Student: The target is a bacterial DUF4286 domain-containing protein: MTKLFVMAAPILPGQTERWQRFLNTLNGEKSNEYKASREKLEVRERVFFQHTPQGDMVIVTFEGNDPESALTRFAQGRDAFTQWFLDEVKAIHGLDLTSPPRELMPELYADTGEVHASTY

The starting nanobody, numbered sequentially: QVQLVESGGGLVQPGGSLRLSCAASGFPSGEFAKYNMGWFRQAPGQGLEAVAAILASDGKGYYADSVKGRFTISRDNSKNTLYLQMNSLRAEDTAVYYCAAQLGSYFGYLGLLDYWGQGTLVTVSS

Folding the sequences together gives this model.
């Protein structure tokens, strides 16, 4: 059964351009490393960006069999890609992913289950 | 118990300067230093805007693009006080300025800010 993990993280004031460059790097120069990292963790990652009156917000989802443990396993990585990723997250959000705050992890309150397409 | 009180607002001409202070009281000894601190502002008829933050972990200031290079956030943990030096003020800087504190390794999520001040009015007008 596939599970979904969600984290909502504000961007520190003035760090949105750095976040944009970070995402451009993930989608370009480091895309193979990014994909390989998430395949190793057995998760599909999606990243969303939202402007809000209080500042900019990033929402990240992990989908897989055990997405919460995937974050822990990722944060323990010592390879160059993982360390670079962790450094960027700290610079952009002020987050230490080795001790992620539960307050940024929304609780699931409703789930209608899988959608079954009509094939008639 | 914990209170944040802003001061230093007032009327100033464009191009002028002001220094805002945020005095914190009610923190147990040493606990103020663990909080990320920041300034938000609300112009008439607008929502809250994050202006600047200073993280407890590194002491670095982070600034909205609209104020970068003109405003400087700082703190004095021995006095439990946060500051905002505002230089080269513009009419667009007119707002009520709020001090805020947030425990943890993040800042800027309005619903999770632990403490807010009552605000101080800054008016930039000729």
């Amino acid at each position: 059964m596939t599970k979904l993990f969600v984290m909502a993280a504000p961007i520190l004031p003035g760090q949105t351009e750095r976040w944009q460059r970070f995402l451009n790097t993930l989608n370009g120069e480091k895309s193979n490393e990014y994909k390989a990292s998430r395949e190793k963790l057995e998760v599909r990652e999606r990243v969303f960006f939202q402007h809000t009156p209080q500042g900019d917000m990033v929402i990240v989802t992990f989908e897989g069999n055990d997405p919460e443990s995937a974050l822990t396993r990722f944060a323990q990585g010592r390879d160059a890609f993982t360390q670079w990723f962790l450094d960027e997250v700290k610079a952009i959000h002020g987050l230490d992913l080795t001790s992620p705050p539960r307050e940024l992890m929304p609780e699931l309150y409703a789930d209608t289950g899988e959608v079954h397409a009509s094939t008639y | 118990q914990v209170q944040l009180v802003e001061s230093g607002g007032g009327l100033v001409q464009p191009g002028g300067s002001l220094r805002l202070s945020c005095a914190a009281s009610g923190f147990p000894s040493g606990e103020f230093a663990k909080y990320n601190m920041g300034w938000f502002r609300q112009a008439p008829g607008q929502g809250l805007e994050a202006v600047a933050a200073i993280l407890a972990s590194d002491g670095k200031g982070y600034y909205a693009d609209s104020v970068k290079g003109r405003f400087t956030i700082s703190r004095d943990n021995s006095k439990n006080t946060l500051y905002l030096q505002m230089n080269s003020l513009r009419a667009e800087d007119t707002a009520v300025y709020y001090c805020a504190a947030q425990l943890g390794s993040y800042f800027g999520y309005l619903g999770l800010l632990d403490y807010w001040g009552q605000g101080t009015l800054v008016t930039v007008s000729s």

All structures and binding effects here are computed predictions, not measurements.

Do the binder edits p.Tyr109Phe, p.Leu110Tyr and p.Leu112Phe impair binding?

Tutor: No, predicted binding is left intact. In CDR3, Phe109 adds target Thr52, Gln54 and Gly55 to its contacts, Tyr110 keeps target Gln54, and Phe112 trades target Glu103 for Pro10 and Leu104. Broader aromatic packing brings no clear gain, so the start remains the running best.

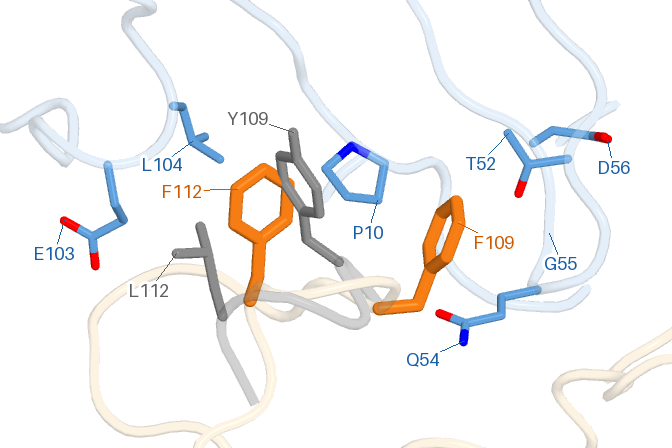
Edits p.Tyr109Phe and p.Leu112Phe near target Pro10 and Leu104, with old side chains gray, new ones orange and target residues blue. Throughout, dashed lines are the polar contacts of just the one model drawn; the text goes by what most predictions agree on, which may be fewer bonds.

Student: Does the variant with p.Leu103Pro and p.Leu110Pro show enhanced affinity?

Tutor: Yes, predicted affinity is enhanced, and both edits carry forward. Pro110 meets target Gln54 as leucine did, while binder position 103 still lacks a steady partner. Binder Leu55 gains target Gly94, and binder Lys68 loses its hydrogen bond to target Gly14. Proline restricts the backbone and may steady CDR3.

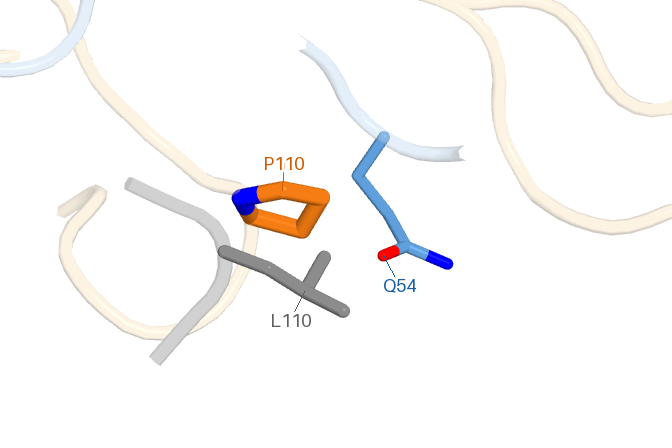
Edit p.Leu110Pro beside target Gln54.

Student: Could p.Pro103Leu with p.Pro110Tyr give a tighter hold?

Tutor: No, the modelled hold is looser. Tyr110 adds a hydrogen bond to target Gln54, Leu103 grazes target Glu103, and binder Ser105 bonds backbone to backbone with target Leu95. Losing the prolines' rigidity may outweigh these gains.

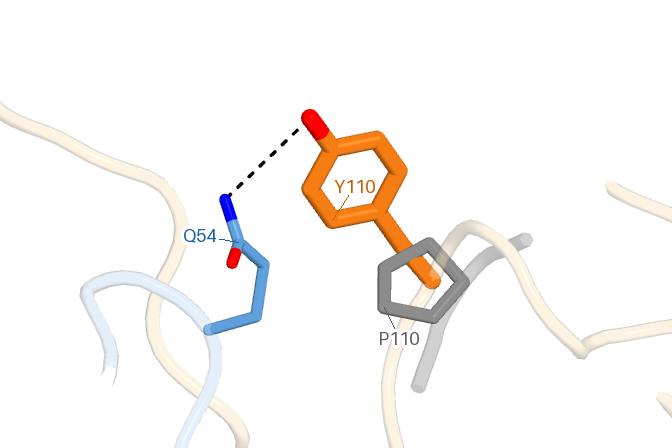
Edit p.Pro110Tyr beside target Gln54.

Student: Describe how the variant with p.Phe32Tyr, p.Ser57Met and p.Tyr109Leu binds.

Tutor: It is predicted to bind more tightly and becomes the running best. In CDR2, Met57 replaces a hydrogen bond to target Lys90 with packing. Leu109 keeps target Pro10, Gln54, Gly55 and Met57, losing tyrosine's hydrogen bond to that methionine's backbone. Tyr32, in CDR1, makes no lasting contact. Nonpolar packing may suit these patches, but this step isolates no edit.

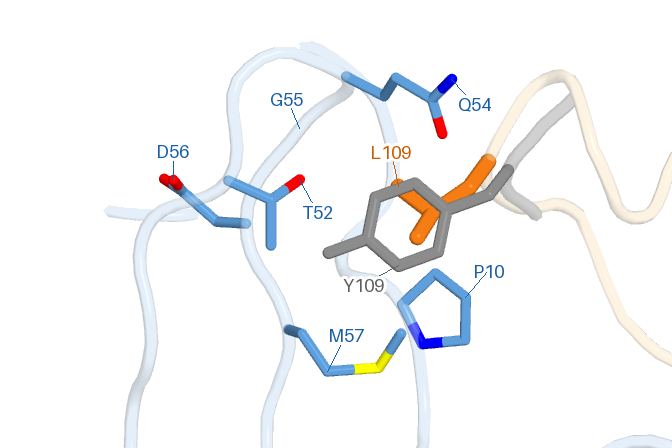
Edit p.Tyr109Leu among target Pro10, Gln54, Gly55 and Met57.

Student: Do p.Tyr106Asp, p.Leu109Val and p.Pro110Tyr impair binding?

Tutor: Yes, predicted binding is severely impaired, and the binder cannot be reliably placed. Its Tyr106 previously lay against target Pro101, Glu103 and Leu104. Aspartate would remove that ring and might repel Glu103, though the shorter Val109 or the lost proline could also matter.

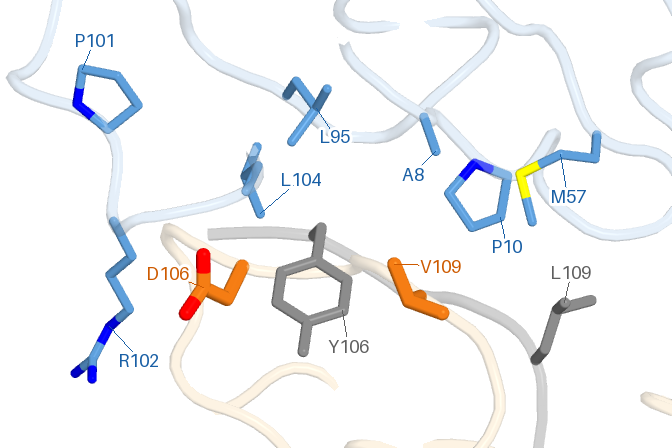
Edits p.Tyr106Asp and p.Leu109Val near target Pro10, Met57, Pro101 and Leu104.

Student: Do p.Met57Ser, p.Gly59Asn and p.Leu112Asn enhance affinity over the running best?

Tutor: No, computed affinity is comparable, so none is kept. Ser57 swaps packing for a hydrogen bond with target Lys90, which may compensate. Asn59 has no steady partner, and Asn112 gives up only faint contact with target Pro10 and Leu104.

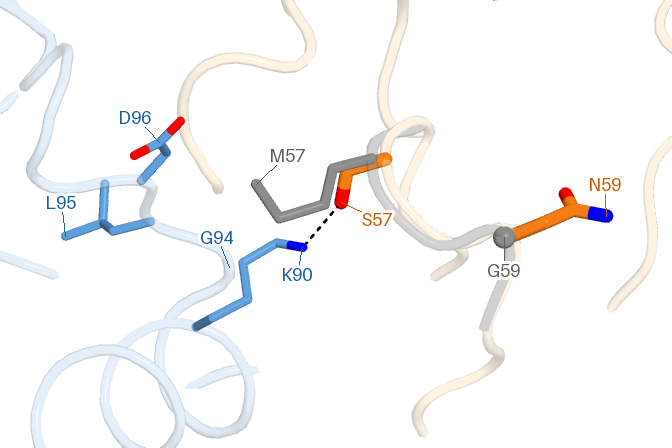
Edits p.Met57Ser and p.Gly59Asn near target Lys90 and Gly94.

Student: Could p.Pro110Tyr with p.Leu112Val tighten the hold?

Tutor: No, a much looser hold is expected. Tyr110 keeps target Gln54, reaches target Met57 and hydrogen-bonds to target Thr52, while Val112 drops out of contact. The added contacts don't explain the decline; proline's effect on loop shape might.

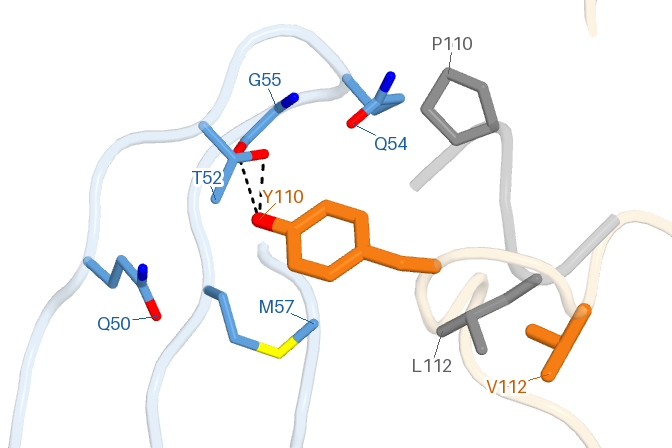
Edits p.Pro110Tyr and p.Leu112Val near target Thr52, Gln54 and Met57, with the old binder overlaid on the new pose.

Student: How does the variant with p.Gly59Asn, p.Gln102Gly and p.Leu112Gln compare?

Tutor: It binds more tightly in the prediction and becomes the running best. Binder positions 59 and 102 still make no steady contact, and Gln112 only brushes target Pro10, Glu103 and Leu104. Binder Phe107 gains packing against target Pro13, so the benefit may come indirectly through CDR3 settling differently.

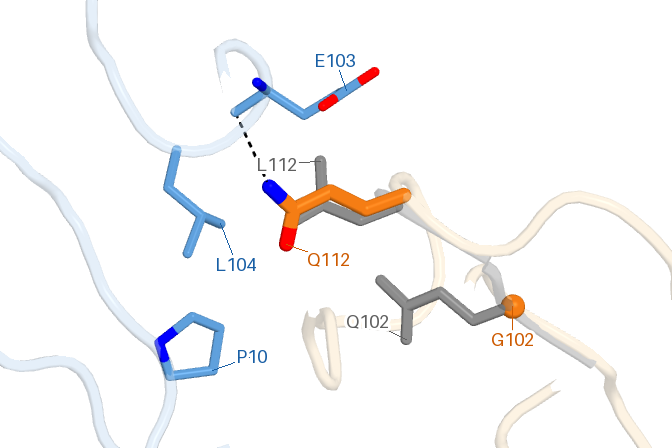
Edits p.Leu112Gln and p.Gln102Gly with target Pro10, Glu103 and Leu104.

Student: Do p.Met57Ser, p.Asn59Gly and p.Leu113Thr impair binding?

Tutor: Yes, modelled binding is greatly impaired. Binder Met57 rested against target Lys90 and Gly94, whereas serine only grazes Lys90. Binder positions 59 and 113 lack steady contacts either way, but Phe107 loses target Leu12 and Pro13. Reduced nonpolar packing is a plausible cause.

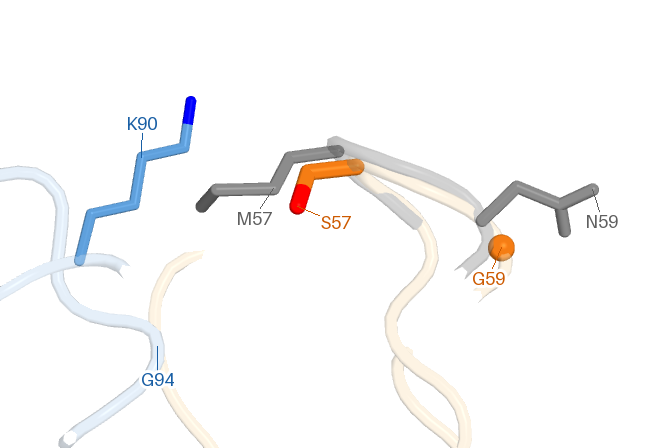
Edits p.Met57Ser and p.Asn59Gly near target Lys90 and Gly94.

Student: Does the variant with p.Met57Ser, p.Pro103Gly and p.Gly111Asn show enhanced affinity?

Tutor: No, predicted affinity is sharply diminished. Ser57 again hardly reaches target Lys90, and Asn111 skims target Gln54 as glycine did. Removing a proline and relocating a glycine may also disturb CDR3's shape.

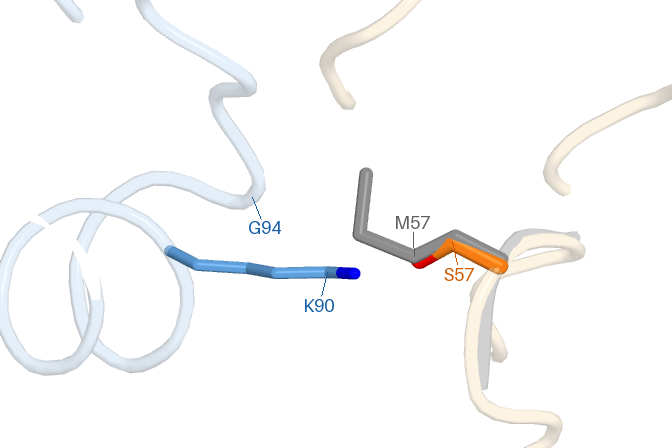
Edit p.Met57Ser beside target Lys90 and Gly94.

Student: Could p.Tyr62Phe, p.Tyr106Gly and p.Gly111Leu give a tighter hold?

Tutor: No, the computed hold is far looser, with no dependable binding geometry. Binder Tyr62, in CDR2, had met target Leu12 and Gln15, and now loses its hydroxyl. Gly106 removes the ring covering target Pro101, Glu103 and Leu104, while Leu111 adds bulk near target Gln54. Any of these could contribute.

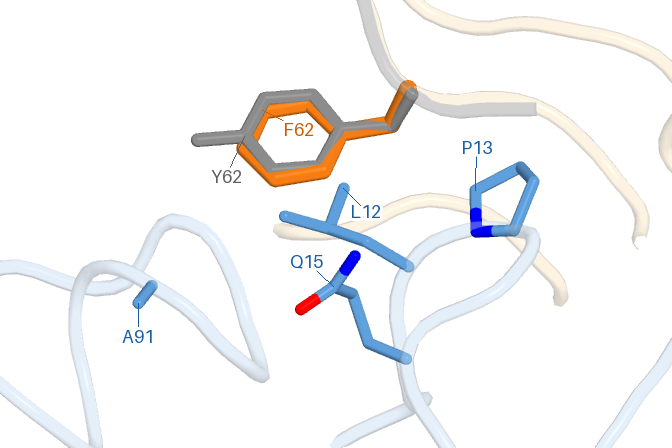
Edit p.Tyr62Phe near target Leu12, Pro13 and Gln15.

Student: Describe binding with p.Met57Ser and p.Pro110Leu.

Tutor: It is predicted to be weaker than for the running best. Ser57 loses methionine's contacts with target Lys90 and Gly94, while Leu110 still meets target Gln54. Lost packing, a more flexible loop or both may be responsible.

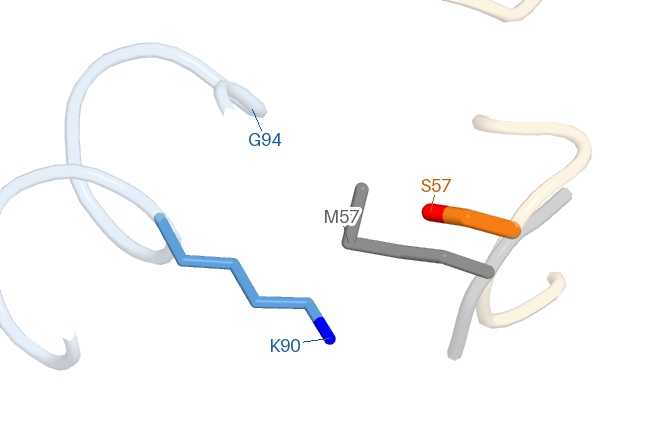
Edit p.Met57Ser with target Lys90 and Gly94.

Student: Do p.Tyr62Phe and p.Pro110Asn impair binding?

Tutor: Yes, expected binding falls steeply. Phe62 keeps target Leu12 and Gln15 and adds Pro13, while Asn110 retains only glancing contact with target Gln54. These small shifts hardly explain the loss, so the hydroxyl or proline's rigidity may matter.

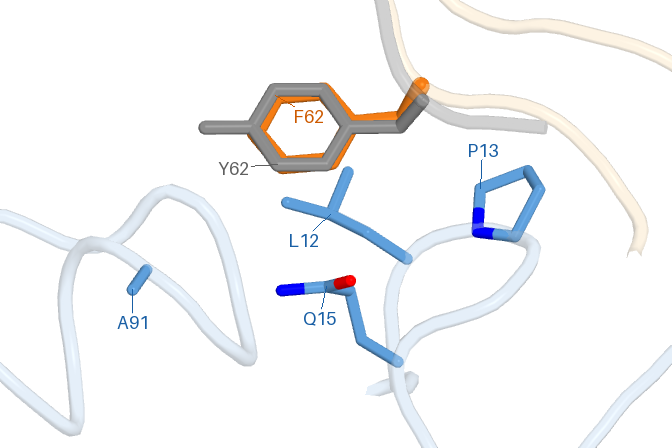
Edit p.Tyr62Phe among target Leu12, Pro13, Gln15 and Ala91.

Student: Do p.Tyr62Met, p.Ser105Gly and p.Pro110His enhance affinity?

Tutor: No, modelled affinity is greatly diminished, and the new contacts are uncertain. The binder loses a ring beside target Leu12, a serine lightly touching target Gly94 to Asp96, and the proline at target Gln54. All three replacements add flexibility, which may cost it a defined fit.

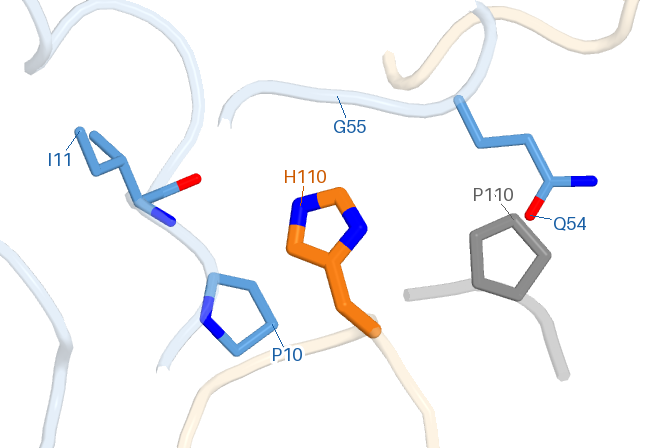
Edit p.Pro110His near target Pro10 and Gln54, with the variant overlaid on the earlier pose.

Student: Could p.Tyr62Met with p.Gly111Asn tighten the hold?

Tutor: No, the predicted hold is much looser, and no trustworthy arrangement emerges. Methionine may not reproduce tyrosine's flat surface against target Leu12 and Gln15. Alternatively, binder position 111, which just brushed target Gln54, may need glycine's backbone freedom.

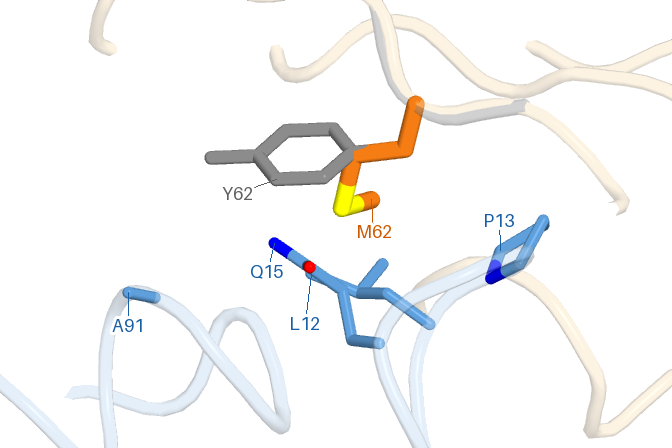
Edit p.Tyr62Met near target Leu12 and Gln15, with the variant overlaid on the earlier pose.

Student: How does the variant with p.Tyr62Leu and p.Leu109Tyr bind?

Tutor: Far more weakly than the running best, the predictions say, and without a reliable placement. Leu109 had nestled against target Pro10, Gly55 and Met57. Earlier designs accommodate Tyr109, so suspicion leans toward the lost ring at binder position 62, though this step cannot separate them.

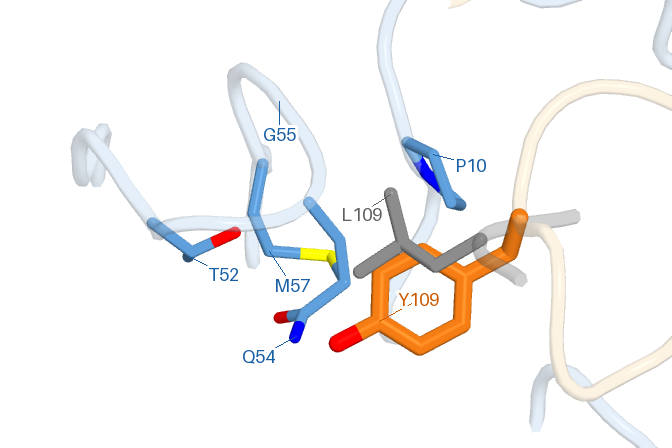
Edit p.Leu109Tyr near target Pro10, Gly55 and Met57.

Student: Which design is best overall?

Tutor: The one carrying p.Phe32Tyr, p.Ser57Met, p.Gly59Asn, p.Gln102Gly, p.Leu103Pro, p.Tyr109Leu, p.Leu110Pro and p.Leu112Gln. It is predicted to bind far better than the start, with moderate confidence in its interface.

Its sequence: QVQLVESGGGLVQPGGSLRLSCAASGFPSGEYAKYNMGWFRQAPGQGLEAVAAILAMDNKGYYADSVKGRFTISRDNSKNTLYLQMNSLRAEDTAVYYCAAGPGSYFGLPGQLDYWGQGTLVTVSS

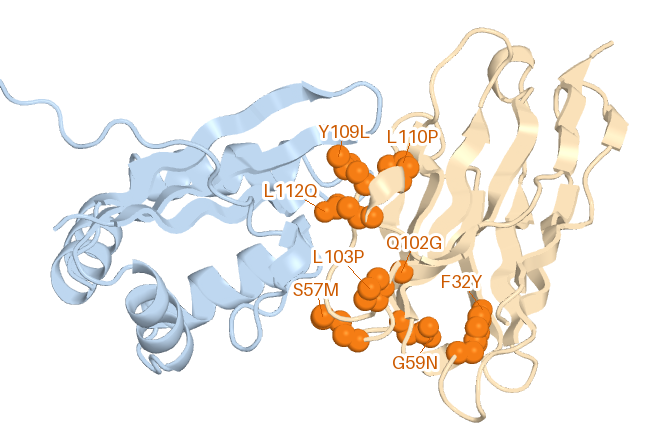
The whole complex, with the target pale blue, the binder pale orange and side chains differing from the start as orange spheres.

Student: What does this target want from a binder?

Tutor: The predictions favor mostly nonpolar packing. Binder Ala53, Leu55, Tyr62 and Phe107 cover the patch around target Leu12 and Pro13, beside a backbone hydrogen bond from binder Tyr63 to target Gly14. Binder Tyr106 lays its ring on target Pro101, Glu103 and Leu104. The favored design also sets a leucine at 109 against target Pro10 and Met57, a rigid proline at 110 against target Gln54, and a methionine at 57 against target Lys90, although serine there is tolerated in one combination. Binder position 112 accepts polar or nonpolar side chains.

The predictions argue against replacing binder Tyr62, Pro103, Tyr106, Pro110 or Gly111: every variant doing so fares worse, though always alongside other edits. They also warn against chasing extra contacts at the likely expense of loop shape.